The surface this minibinder covers is a face of beta sheet, with hydrophobic side chains in the middle, charged ones around them and a loop along one side. It belongs to the small ribosomal subunit protein bS6 from the Parcubacteria group.

Target: MDDETKLYEIGYLLLPMLSEESVPAEMEAIRGIVEKQGGVIESAEVPKSRPLAYPISKKIANKRQEFTQAYFGFIQFKVISEVVPSIKSEIEKLDNILRMMLVETVKVVPVVRRIPTPQIDTELKPESVKDVSKESKTVEPLTSEQIDKEVEGLIAEVL

Starting binder: SRYIWVPVTVINKKDYEIYATAFMDVDDEQDAAMLVNYLRLRYGISERVADELYRYLLEVLEENQ

Folding the sequences together gives this model.
Amino acid sequence: MDDETKLYEIGYLLLPMLSEESVPAEMEAIRGIVEKQGGVIESAEVPKSRPLAYPISKKIANKRQEFTQAYFGFIQFKVISEVVPSIKSEIEKLDNILRMMLVETVKVVPVVRRIPTPQIDTELKPESVKDVSKESKTVEPLTSEQIDKEVEGLIAEVL
Amino acid sequence: SRYIWVPVTVINKKDYEIYATAFMDVDDEQDAAMLVNYLRLRYGISERVADELYRYLLEVLEENQ
């Protein structure tokens, strides 16, 4: 039941008005927070300016601003799980963070899996499927030939 | 604080499937946007997959009513 070291990743966005010259210092501040808490950096990348697929807003100087561009970086590290909330909290306090997210990453696992299709209902045993999954009601219309082709395409894109 | 586990499975084109479970605080559209932006920028999911995932996340948020 004790904490074990796990692999985490933080993806983060920095405000786009930062000069490119100041970006490495922001990365180093984030790295410092992780290392101070005993984290071991496995991978990191200097943030680069990137367009955003979806706007992200932040309140700055009492005004909400929307951003469609930001510096994107990530930092992947191993640490005992109990300090992760503290690491997250400290990074979130940095003034130039537009937004961030924390994920727990696992090593690649060779698995055989079924294909999750978000808009298709898999009615293999429809005892209570209709109540459980509202988005899945269209599986039956697909022909057997198209199931393999559409599913393979959606696996690569949906997942 | 409220956390919603949003299982996100990312399939690379390599010989293995990569599973990543995002554990994030998804309270609103901004959280969903951040997750999808991250998957686009970090793992290169297609625009079509990103759009479908985004719509799904918004539906999940509404179903928490």

The binder's first helix lays Met34 and Tyr38 on this sheet, flanked by salt bridges from Asp31 to target Arg99 and from Arg42 to target Glu9. All structures and outcomes here are computed, and none is confirmed by experiment. Each design makes swaps in the reference, the best binder so far, and is compared with it.

Q: Up, down or flat: where do R2K and I11R take binding?

A: Flat, by prediction. Neither loop position 2 nor first-strand position 11 holds a steady target contact before or after, so the starting binder remains the reference.

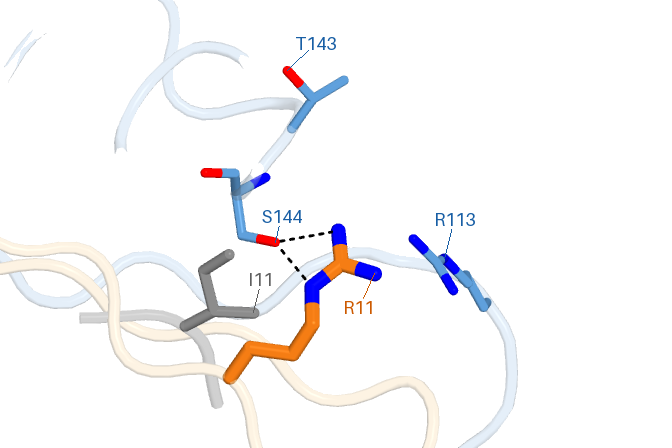
I11R near target Arg113, Thr143 and Ser144, with the old side chain gray, the new one orange and target residues blue. Each close-up shows one of several predicted models, with close polar atoms joined by dashes; the discussion ignores those that don't recur across predictions.

Q: Are V10L, I11V and D51E likely to hurt the interaction?

A: No, it is predicted to stay about the same. These conservative swaps are peripheral: Leu10 grazes target Val111, position 11 stays clear, and either acid at 51 only brushes target Tyr54.

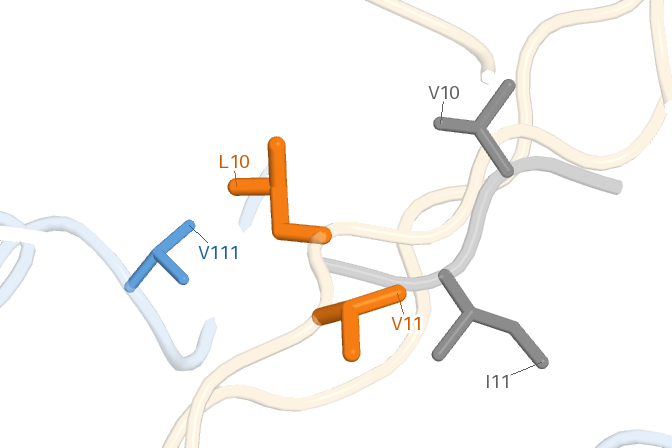
I11V and V10L with target Val111.

Q: Could Q30A, M34H and E63K boost binding?

A: No, predicted binding falls sharply. Ala30 gives up glutamine's packing and its hydrogen bond to the backbone of target Ser57. His34 bonds to the backbone of target Gly11, but its polar ring may suit that greasy patch poorly. Position 63 makes no steady contact.

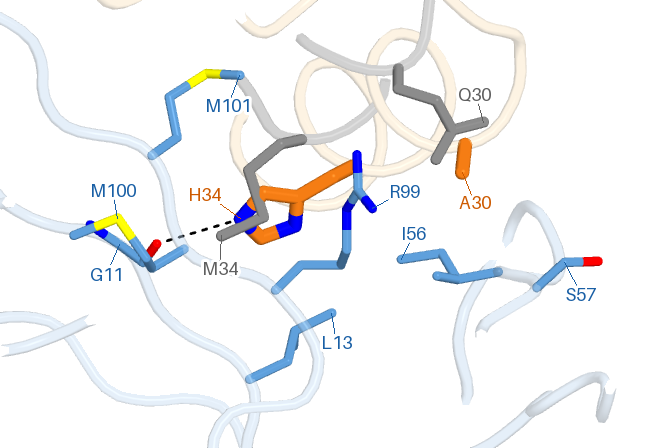
M34H and Q30A with target Gly11, Leu13 and Ser57.

Q: Would the binder do better or worse after I11M, V36T and L41W?

A: Worse, in the model. On the first helix, Trp41 adds contact with target Leu13 and Leu52, while binder Arg42 comes off target Phe72, perhaps crowded by the larger ring. Thr36 still meets target Tyr54, and Met11 finds no partner.

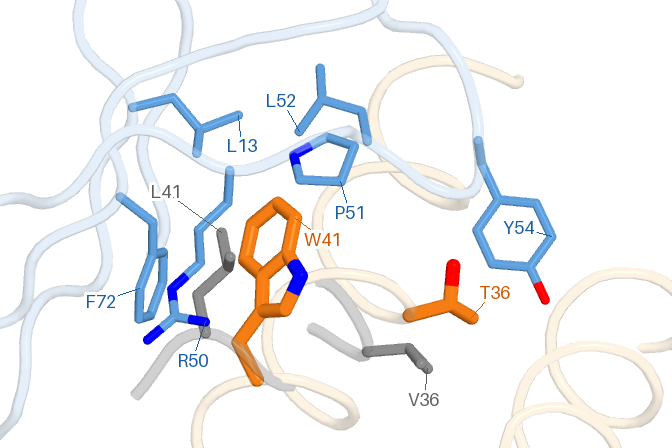
L41W and V36T with target Leu52, Tyr54 and Phe72.

Q: Do P7R, Y16G and A22E send binding up, down or nowhere?

A: Up, by prediction, and this becomes the reference. In the second strand, Ala22 only grazes target Val103, whereas Glu22 rests against it and hydrogen-bonds to target Thr105, despite the like charge of target Glu9 nearby. Binder Thr21 also gains a backbone bond with target Val106. Arg7 skims target Ile155, and Gly16 gives up target Pro110. A better seated strand may outweigh that loss.

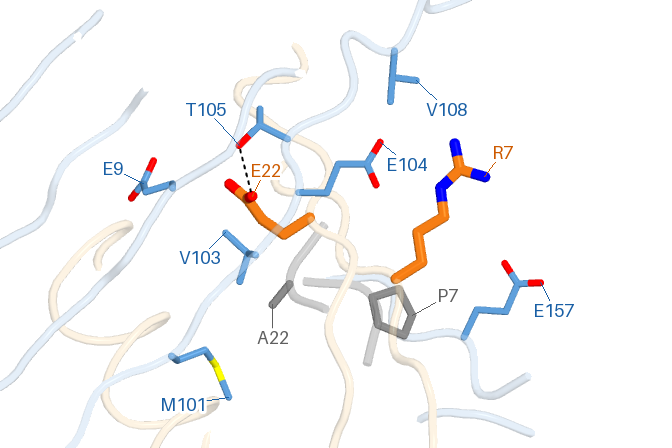
A22E and P7R with target Glu9, Val103, Thr105 and Glu157.

Q: Should we expect W5R and R40Y to do harm?

A: No, modelled binding holds level. Arg5 keeps tryptophan's contact with target Leu159 and adds a backbone bond, while Tyr40 settles against target Ala53. Binder Asn37 loses its packing on target Tyr54, possibly offsetting the gains. The reference stands.

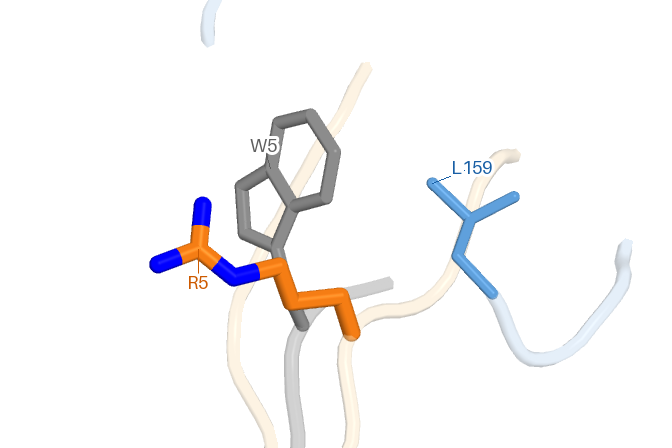
W5R with target Leu159.

Q: Might V6S, M34Y and L53V strengthen binding?

A: No, they are predicted to weaken it greatly. Tyr34 keeps methionine's neighbours and bonds to the target backbone, but the pose moves and binder Thr21 loses its bond to target Val106. In the second helix, the shorter Val53 loses target Leu154, while Ser6 stays off the target. Either bulk at 34 or lost packing at 53 could be responsible.

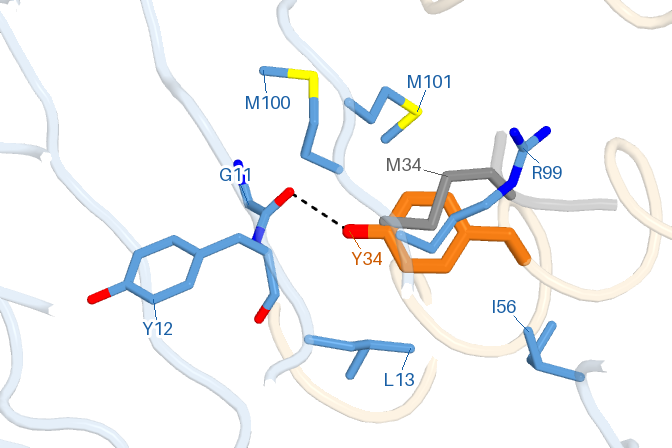
M34Y with target Gly11, Tyr12, Leu13 and Met101.

Q: Better or worse after M34W, N37V and R40L?

A: Far worse, by prediction, with no reliable pose to inspect. Valine cannot make Asn37's side-chain hydrogen bonds to the backbone of target Ala53 and Tyr54, and tryptophan may overfill methionine's site. Arg40 has little contact to lose.

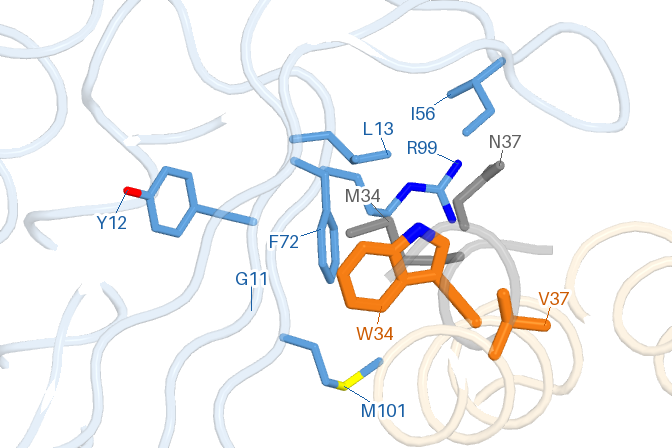
M34W and N37V with target Leu13, Phe72 and Met101.

Q: Up, down or flat for T21L, A33V and M34D?

A: Flat, as computed, so the reference stays. Asp34 trades methionine's broad hydrophobic contact for a salt bridge with target Arg99, which may compensate. Position 21 moves to target Val103 and Thr105 and loses its backbone bond, while binder Ile18 gains one with target Val108. Position 33 stays marginal.

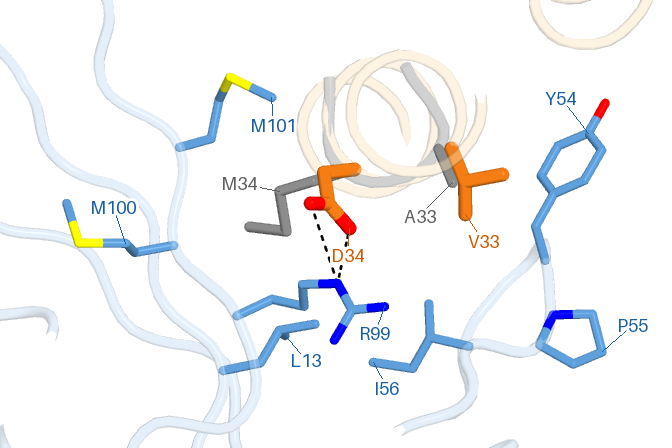
M34D and A33V with target Leu13, Tyr54 and Arg99.

Q: Would M34R, Y38H and S46V hurt the interaction?

A: Yes, the predicted damage is large, and the pose is too uncertain to read. The swaps put a positive charge at 34, near target Arg99, and remove the tyrosine that bonds to target Glu9 and lies against target Phe72. Either could matter more than loop position 46, which starts without a contact.

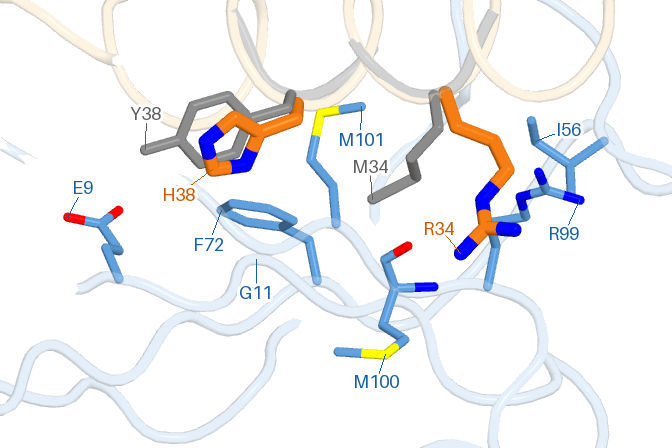
M34R and Y38H laid onto the reference pose, with target Glu9, Phe72 and Arg99.

Q: Could K13L and L53E improve binding?

A: No, modelled binding drops steeply. Loop residue 13 lets go of target Val151, and residue 53 of target Leu154. A carboxylate is probably a poor substitute for leucine there, though the two effects cannot be separated.

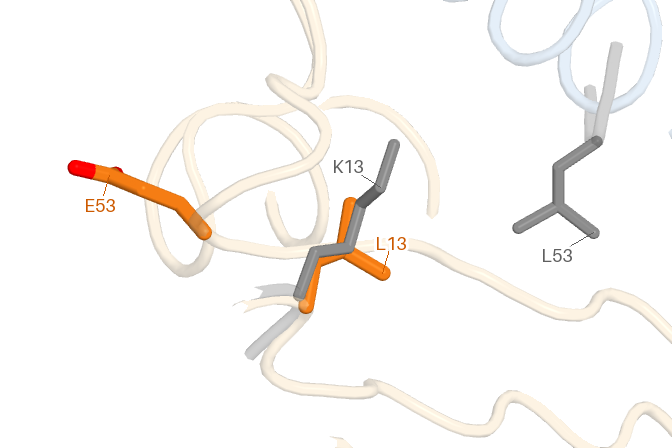
K13L and L53E, with no target residue close enough to draw.

Q: Would binding be better or worse with M34R and A50V?

A: Much worse, the model says. Arg34 bonds to the backbone of target Met100 but loses target Leu13, and binder Asp31's salt bridge to target Arg99 disappears, plausibly disturbed by the added charge. Position 50 also loses its backbone's hydrogen bond to target Tyr54.

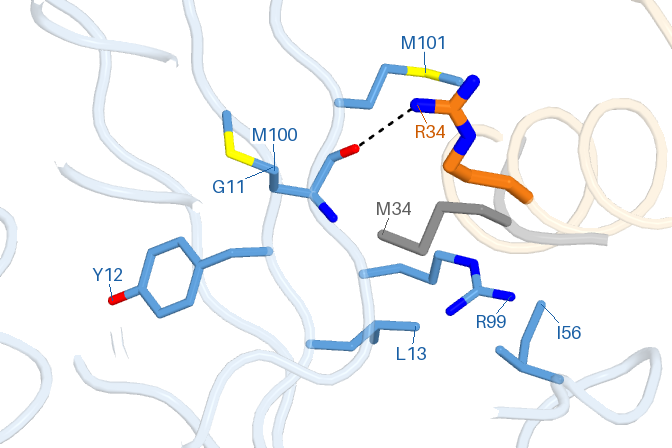
M34R with target Leu13, Arg99 and Met100.

Q: Which way do Q30E and R42K move binding: up, down or neither?

A: Down, by prediction. Lys42 keeps the salt bridge with target Glu9 but loses target Phe72 and Phe74, suggesting that arginine's flat head supplies packing as well as charge. Glu30 loses the hydrogen bond to target Ser57.

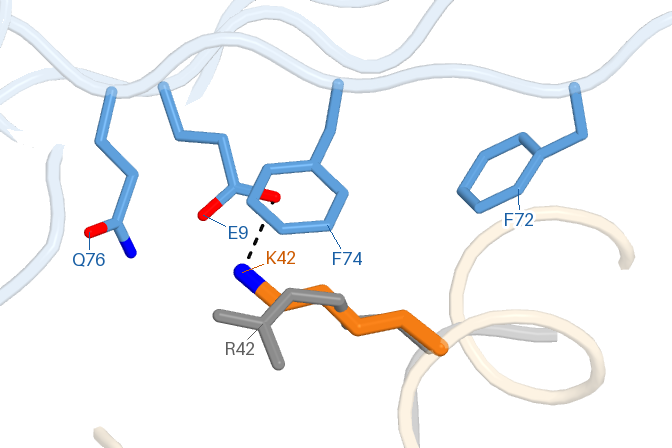
R42K with target Glu9, Phe72 and Phe74.

Q: Are T9K, L41W and R42I likely to cost anything?

A: Yes, a great deal of predicted binding. Ile42 keeps target Phe72 and Phe74 but cannot form the salt bridge, and Lys9 loses the backbone pairing with target Ile155. Trp41 again spreads over more surface, evidently without making up the difference.

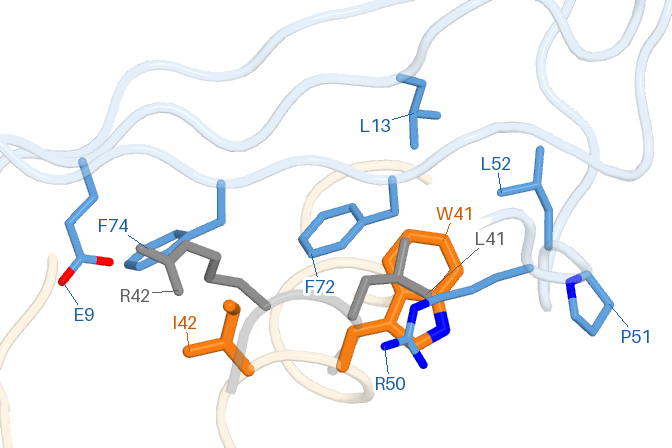
L41W and R42I with target Glu9, Phe72 and Phe74.

Q: Could V10L and T21I boost binding?

A: Yes, predicted binding improves, and both are carried forward. Ile21 lies against target Val103. Threonine's backbone bond goes, but binder residues 18, 20 and 22 now pair with target Val108, Val106 and Glu104. Leu10 only grazes target Leu154. Isoleucine is hydrophobic and suits strands, so it may encourage this pairing, although neither swap is tested alone.

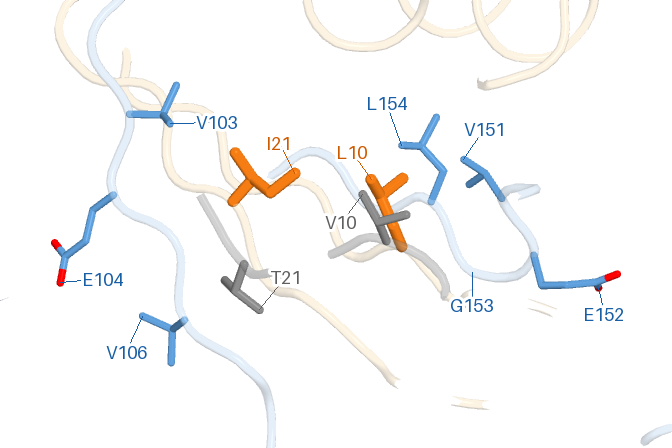
T21I and V10L with target Val103, Val106 and Leu154.

Q: Better or worse with A33L, R42N and Y54M?

A: Far worse, as modelled. Asn42 still hydrogen-bonds to target Glu9 but gives up the salt bridge and target Phe74. That seems the likeliest cost, since binder Leu33 and Met54 both sit against target Tyr54.

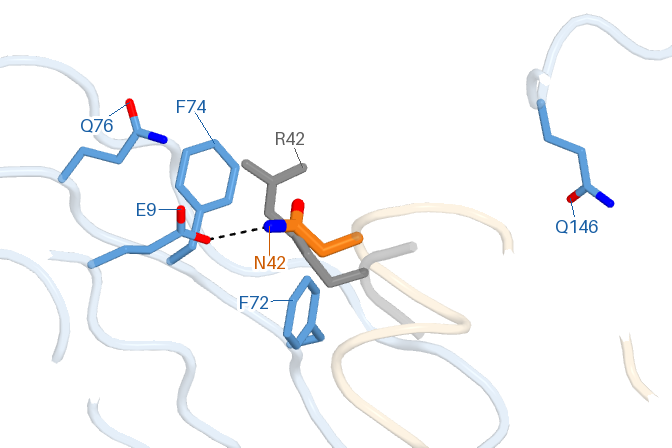
R42N with target Glu9, Phe72 and Phe74.

Q: Up, down or flat after W5R, K14R and F23I?

A: Up, by prediction, giving a new reference. Position 23 leaves target Met101 and Val103 to lean on target Val106 and pair with the backbone of target Glu104, while the backbone bonds of binder residues 18 and 20 lapse. Arg5 adds a backbone bond to target Leu159, binder Arg7 gains a salt bridge to target Glu157, and Arg14 stays free. W5R also appears in an earlier level design, which hints at a role for Ile23 without isolating it.

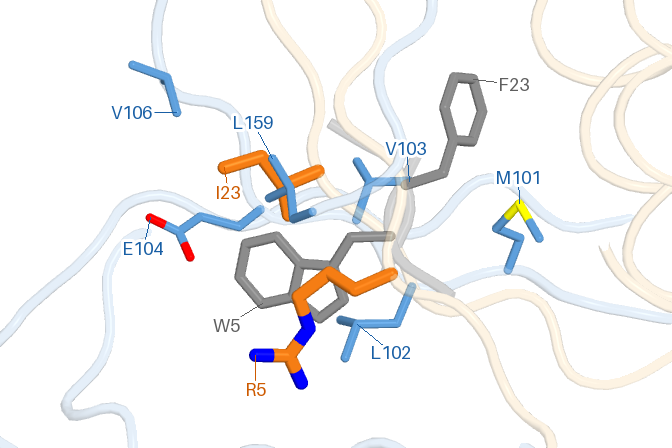
F23I and W5R with target Glu104, Val106 and Leu159.

Q: Will R40Y and Y56F hurt the interaction?

A: No, it is expected to stay similar, and neither is kept. Phe56 meets target Val158 as tyrosine does, so the hydroxyl seems dispensable. Tyr40 again gains target Ala53 as binder Asn37 loses packing on target Tyr54.

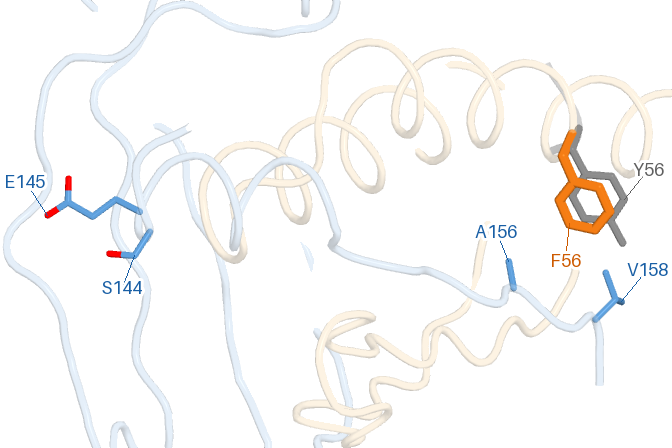
Y56F with target Ala156 and Val158.

Q: Might I11V, I18V and V36T tighten binding?

A: No, computed binding stays level. Val11 sheds some packing but keeps its backbone bond to target Gly153, Val18 remains peripheral, and Thr36 holds on to target Tyr54. The reference is unchanged.

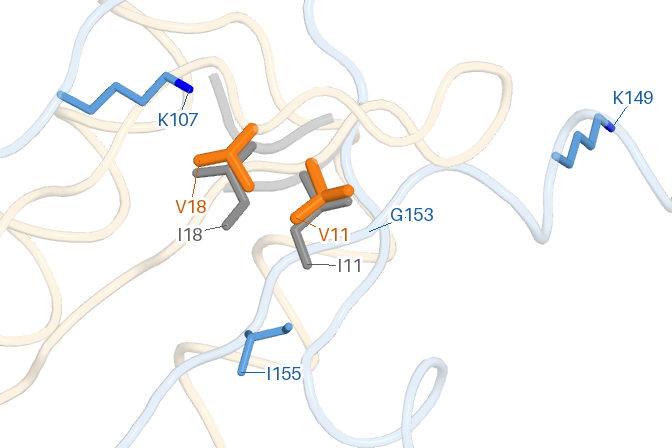
I11V and I18V with target Lys107, Gly153 and Ile155.

The best design overall carries W5R, P7R, V10L, K14R, Y16G, T21I, A22E and F23I. It is predicted to bind far better than the start, with a confidently modelled interface.

Final binder: SRYIRVRVTLINKRDGEIYAIEIMDVDDEQDAAMLVNYLRLRYGISERVADELYRYLLEVLEENQ

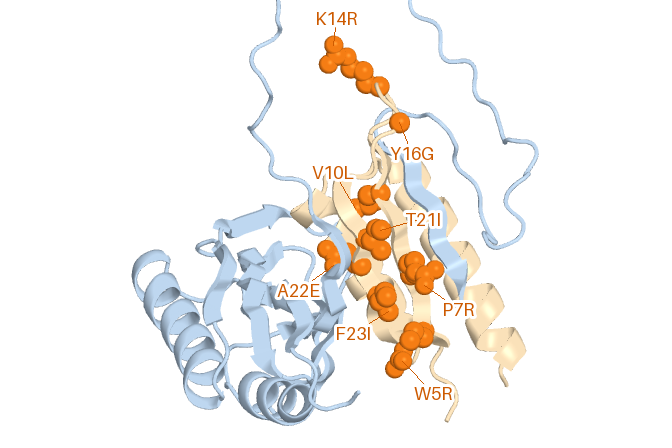
The final complex, with the target pale blue, the binder pale orange and side chains changed from the start as orange spheres.

What, then, does this target want? The predictions favor keeping the first helix intact: flexible Met34 against target Leu13 and Met101, Asp31 opposite target Arg99, and Asn37 bonding to the target loop's backbone. Binder Tyr38 and Arg42 each engage both target Glu9 and target Phe72, and every design that replaces Arg42 fares worse, whether it keeps the charge or the aromatic contacts.

The predicted gains accompany swaps in the binder's strands. They favor Ile21 and Ile23 around a hydrogen-bonding Glu22, paired along target residues 104 to 107, and a first strand bearing Arg5 and Arg7 along target residues 153 to 159.

The predictions argue against rings or a positive charge at binder position 34, though aspartate is tolerated in one combination. They also discourage tryptophan at 41, replacing Gln30, and a smaller or charged residue at 53. Because the swaps come in groups, each of these preferences remains an inference.